Side-chain swaps in an antibody against an Rrf2 family regulator

The antibody covered a surface of helices and connecting loops on its target, a bacterial transcriptional regulator of the Rrf2 family. That surface was rich in acidic side chains, with some nonpolar and basic ones among them. All structures and outcomes here are unverified predictions from a structural model.

Target sequence: MLSNAAKYGIRAIIFLAKNSNETKKIQAINIASGIQSPPAFLAKLLQLLAREDLISSSKGKGGGFYLTPENREHSMLDVIHAIDGKERLKKCFLGIEACNEDNLCEIHNIVVSFRKKMIKDFNEKRIGEFAD

Starting antibody Fv: VH: EVQLVQSGAEVKKPGSSVKVSCKASGGSISIHTISWVRQAPGQGLEWMGGYSNIFEIANYAQKFQGRVTITADESTSTAYMELSSLRSEDTAVYYCARELRRATKEDEQRGSPFLYWGQGTLVTVSS VL: DIQMTQSPSSLSASVGDRVTITCRASQSISSRLNWYQQKPGKAPKLLIYDASKLKSGVPSRFSGSGSGTDFTLTISSLQPEDFATYYCQQSYSSPWTFGQGTKLEIK

Residues are numbered sequentially along each chain, not by an antibody scheme. Each mutant was compared with the parent sequence, meaning the best design up to that point.

Heavy-chain S28F replaced a CDR-H1 serine that hydrogen-bonded to target E52. Predicted binding was about the same, and the parent stayed. The phenylalanine lay against E52, while heavy-chain H32 lost its hydrogen bond to that residue's backbone. Added packing may have offset the lost polar contacts.

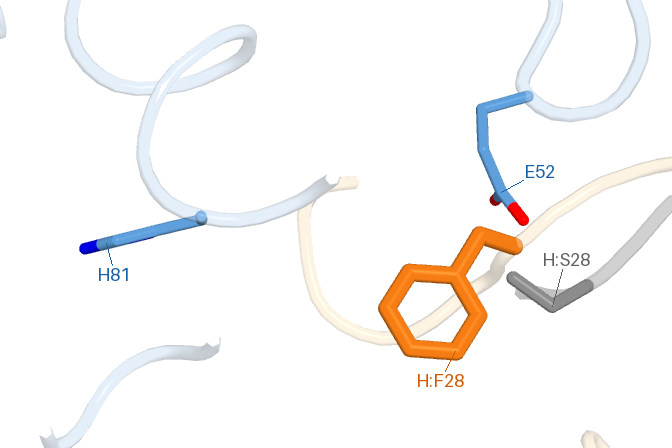
Heavy-chain S28F near target E52 and H81, with the old side chain gray, the new one orange and target residues blue. Here and below, any dashes link polar atoms that lie close in one sampled model; the text counts only contacts that most of the models share.

Heavy-chain S28R+R98G+L100E came together with light-chain Y49E. Besides the S28 hydrogen bond, these swaps involved R98's salt bridge to target D53 and the packing of L100 and Y49 on target E70 and E73. The mutant was predicted to bind far worse and could not be placed reliably. Removing a salt bridge and setting new glutamates beside an acidic patch plausibly hurt, though no swap was isolated.

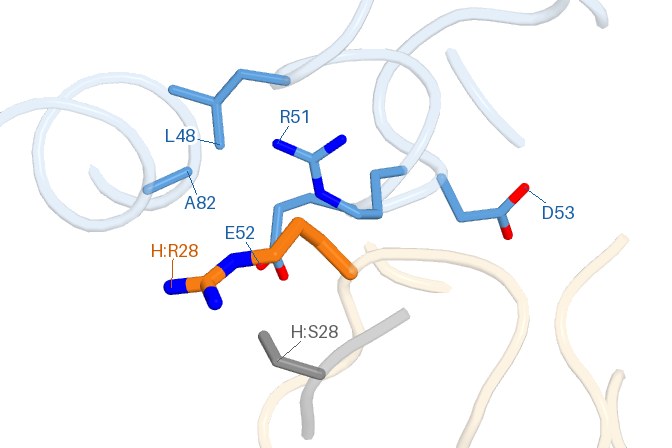
Heavy-chain S28R, overlaid on the parent pose, near target R51, E52 and D53.

In heavy-chain G27Y+H32G+L100H plus light-chain L54Y, G27 had grazed target R51, H32 had bonded to the backbone of target E52, L100 had rested on target E70 and E73, and the light-chain leucine had brushed E70. Predicted binding was worse. With no dependable pose, the loss of the H32 and L100 contacts was only a possible cause.

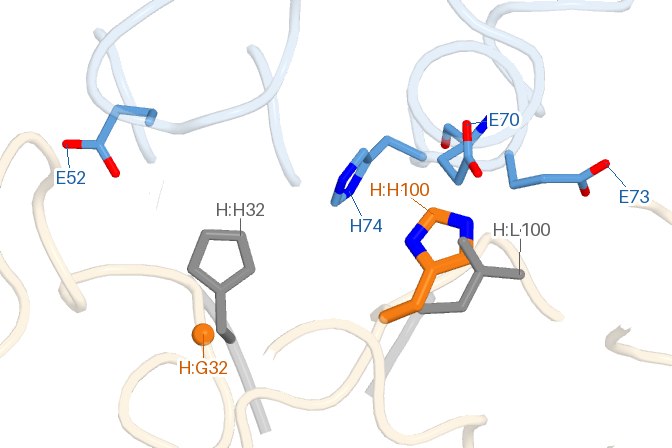
Heavy-chain L100H and H32G near target E52, E70, E73 and H74.

Heavy-chain E56Y+L100A+R101E+R102H altered the same leucine and several charged residues. E56 had formed a salt bridge with target K86, R101 with E73, and R102 with D78, while R102 also hydrogen-bonded to target N123. This mutant was predicted to bind far worse, and its position was uncertain. Giving up these charge pairs, and reversing a charge opposite E73, probably spoiled the electrostatic match.

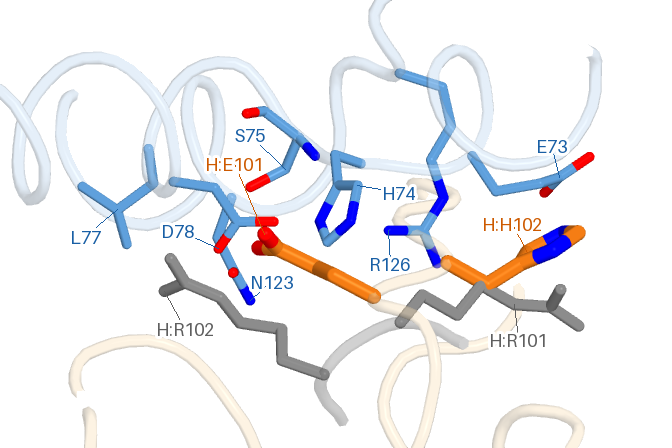
Heavy-chain R101E and R102H, overlaid on the parent pose, near target E73, D78, N123 and R126.

Heavy-chain L100R changed only the CDR-H3 leucine lying on target E70 and E73. It was predicted to bind worse. The arginine packed on both glutamates without forming a salt bridge, and light-chain Y49 lost its contact with E73, although other contacts appeared. This site may suit a compact nonpolar group, even with acids nearby.

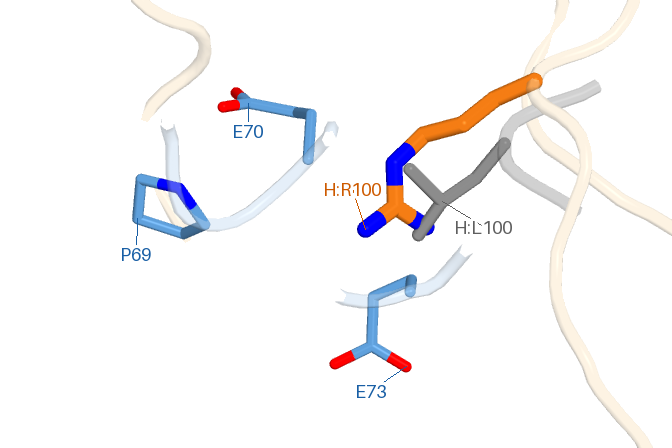
Heavy-chain L100R beside target P69, E70 and E73.

Heavy-chain S28Q+R98H+R102Y+Y116P replaced the residues bonding to target E52 (S28), D53 (R98 and Y116), and D78 and N123 (R102). The model predicted far worse binding and gave no trustworthy pose. Lost salt bridges, or a proline distorting the base of CDR-H3, could have been responsible.

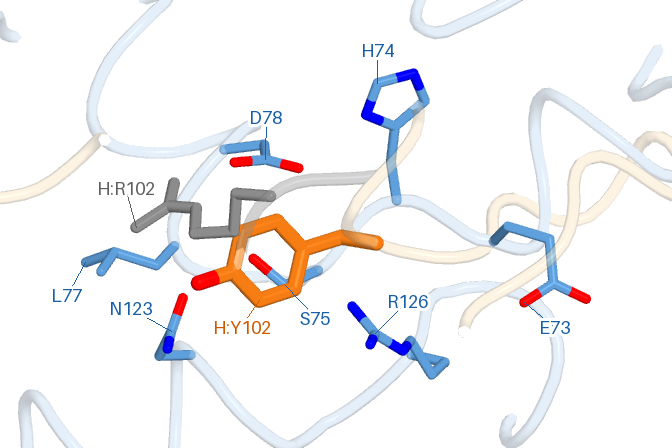
Heavy-chain R102Y, overlaid on the parent pose, near target S75, D78 and N123.

Heavy-chain R102K exchanged the arginine that engaged target D78 and N123 for another basic residue. Predicted binding hardly moved, so the swap was not kept. Lysine preserved both interactions and added a hydrogen bond to target S75, suggesting that either long, positive side chain could serve here.

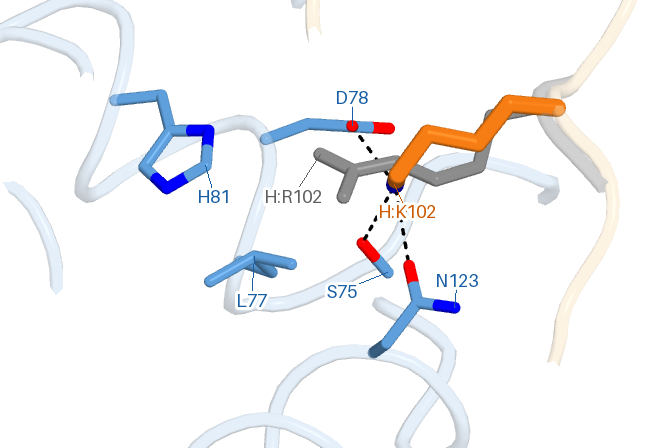
Heavy-chain R102K near target S75, D78 and N123.

Heavy-chain D107E lengthened a CDR-H3 residue that had no steady contact with the target. The mutant was predicted to bind better and became the parent sequence. The glutamate made no steady contact either, but heavy-chain F55 now packed on target L77, T104 packed on E124, and the backbone of R102 bonded to R126. The benefit was probably indirect, perhaps through a change in loop shape.

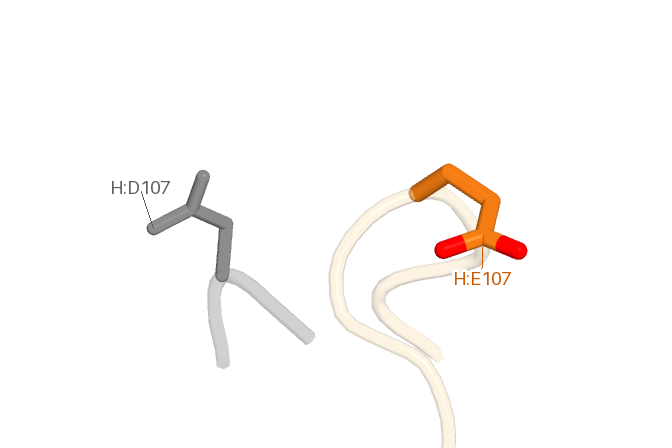
Heavy-chain D107E, with the earlier antibody overlaid on the new pose and no target residue close enough to draw.

Heavy-chain S28K+N53E+L100N+R102Q again changed the partners of target E52, E70, E73 and D78, along with N53, whose backbone bonded to target K86. R102 had by now also reached target S75 and R126. Binding was predicted to be far worse, with no reliable pose. Glutamine could not keep the D78 salt bridge, but any of the swaps might have contributed.

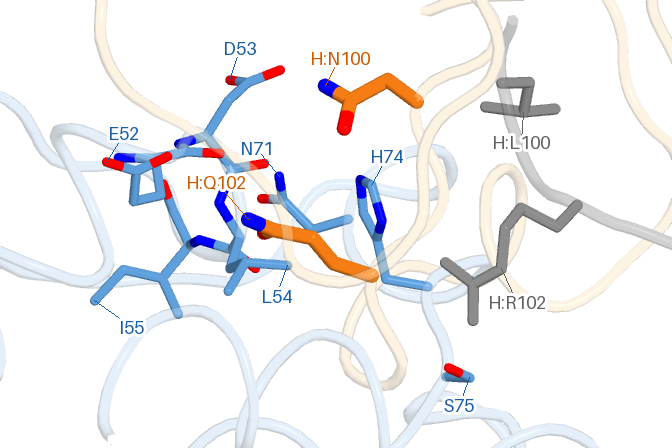
Heavy-chain R102Q and L100N, overlaid on the parent pose, with target residues including E52, D53, H74 and S75.

Heavy-chain T104G removed a side chain that lay on target E124 and R126. Predicted binding stayed about level, and the parent was retained. The glycine backbone hydrogen-bonded to target N123, including its main chain, and heavy-chain R101 moved its salt bridge from target E73 to D78. Glycine apparently allowed a different, comparably good fit.

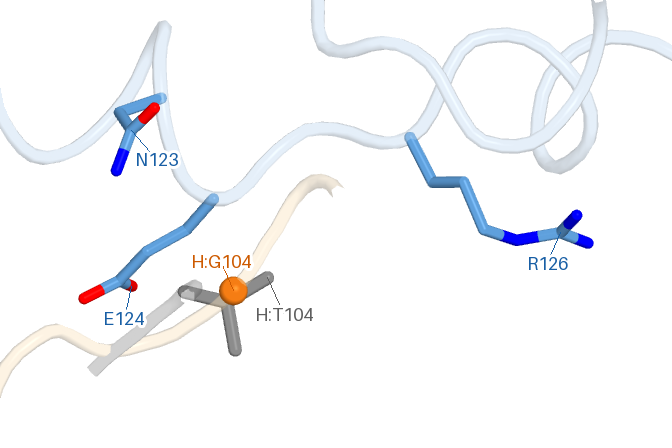
Heavy-chain T104G near target N123, E124 and R126.

Heavy-chain E106I put a nonpolar residue in place of a glutamate with no lasting target contact. It was predicted to bind far worse. The isoleucine found no partner, heavy-chain F55 left target L77 and N123, and light-chain K53 came near the like-charged target R126. An unpaired hydrophobic side chain may have unsettled the loop, though the contacts did not fully explain so large a drop.

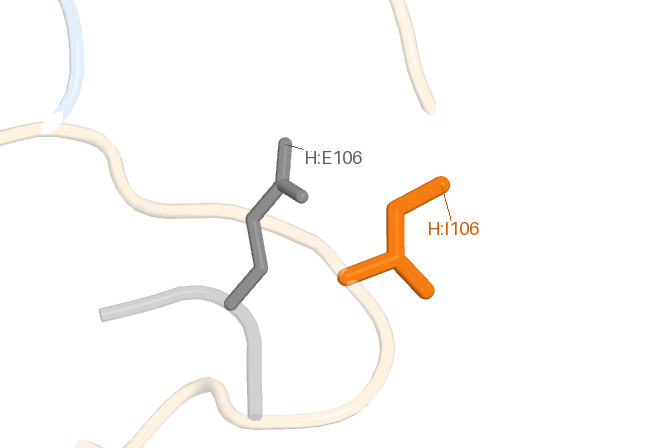
Heavy-chain E106I, with the earlier antibody overlaid on the new pose and no target residue close enough to draw.

Heavy-chain A103T enlarged an alanine that only skimmed target N123. The prediction was essentially unchanged, and the swap was set aside. Threonine made no steady contact, and neighboring R102 and T104 lost theirs with target R126, which suggested that those contacts added little.

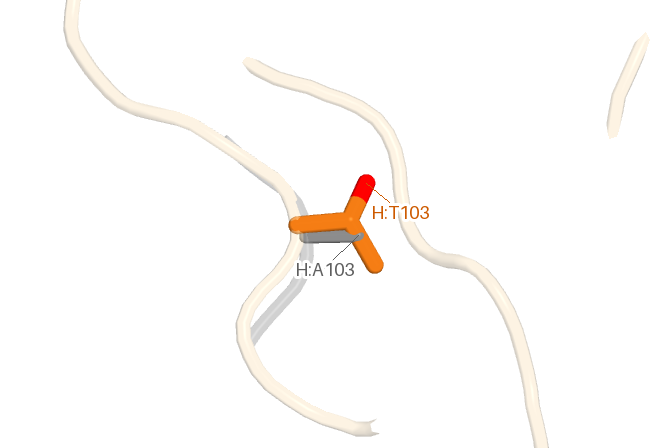
Heavy-chain A103T, with no target residue close enough to draw.

Light-chain Y49R replaced the framework tyrosine resting on target E70 and E73. It was predicted to bind about as well as the parent, which stayed. The arginine formed a salt bridge with E73 while heavy-chain R101 lost its own, so the swap seemingly just gave that glutamate a different partner.

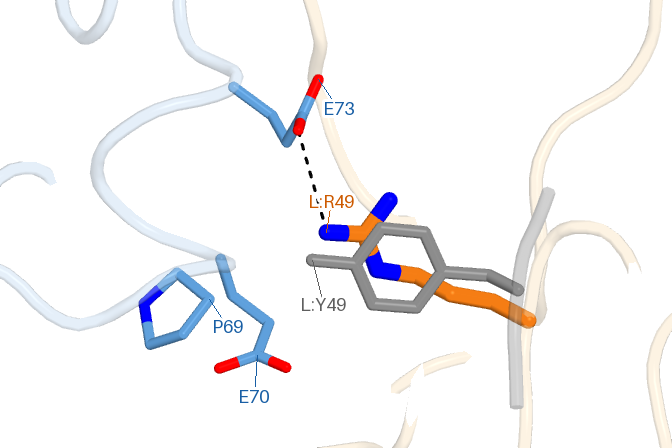
Light-chain Y49R beside target P69, E70 and E73.

Heavy-chain S52D+T104G+E106I was combined with light-chain S31N. Of the old residues, only T104 had steadily touched the target, at E124 and R126. The mutant was predicted to bind better and became the parent sequence. Heavy-chain G104 again bonded through its backbone to target N123, and I106 now packed on target K120 and N123. Heavy-chain D52 and light-chain N31 made no steady contacts.

Alone, T104G had been neutral and E106I strongly unfavorable. The glycine may have brought the loop close enough for isoleucine to reach the nonpolar stem of K120, but the other two swaps could also have mattered. A swap's value thus depended on the sequence around it.

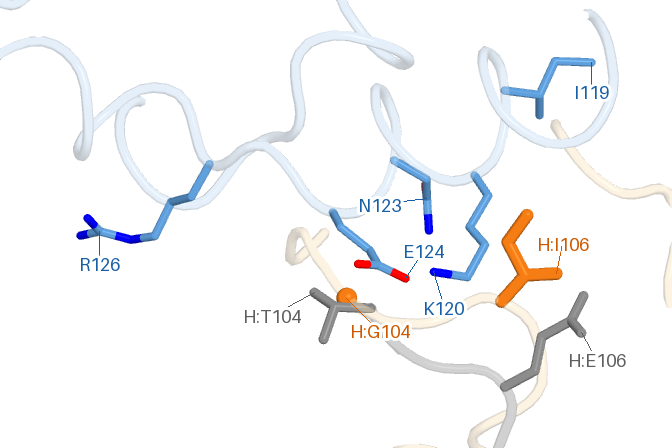
Heavy-chain T104G and E106I near target I119, K120, N123, E124 and R126.

This was the best design overall, predicted to bind far better than the start, with a confidently modelled interface. It carried heavy-chain S52D+T104G+E106I+D107E and light-chain S31N.

Final antibody Fv: VH: EVQLVQSGAEVKKPGSSVKVSCKASGGSISIHTISWVRQAPGQGLEWMGGYDNIFEIANYAQKFQGRVTITADESTSTAYMELSSLRSEDTAVYYCARELRRAGKIEEQRGSPFLYWGQGTLVTVSS VL: DIQMTQSPSSLSASVGDRVTITCRASQSISNRLNWYQQKPGKAPKLLIYDASKLKSGVPSRFSGSGSGTDFTLTISSLQPEDFATYYCQQSYSSPWTFGQGTKLEIK

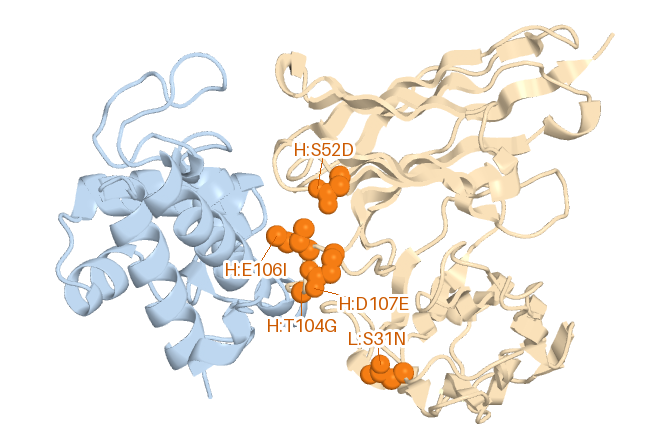
The final complex, with the target pale blue, the antibody pale orange and side chains differing from the start as orange spheres.

Overall, the predictions favored basic side chains facing the target's acids. In the final design, heavy-chain R98 paired with target D53 and R101 with D78, while heavy-chain R102 and light-chain K53 met E73. Target K86 took the opposite charge, from heavy-chain E56 and E74, and target E52 took hydrogen bonds from heavy-chain S28 and H32.

Nonpolar packing completed the surface, with heavy-chain I31 on target L54, H81 and A82, I54 on H81, F55 on L77, and L100 on E70 and E73. At the CDR-H3 tip, the predictions favored glutamate over aspartate at 107, and isoleucine at 106 in the combination that included glycine at 104. They argued against E106I alone, arginine at heavy-chain 100, and sets of swaps that stripped away established bonds or placed acids against the acidic patch.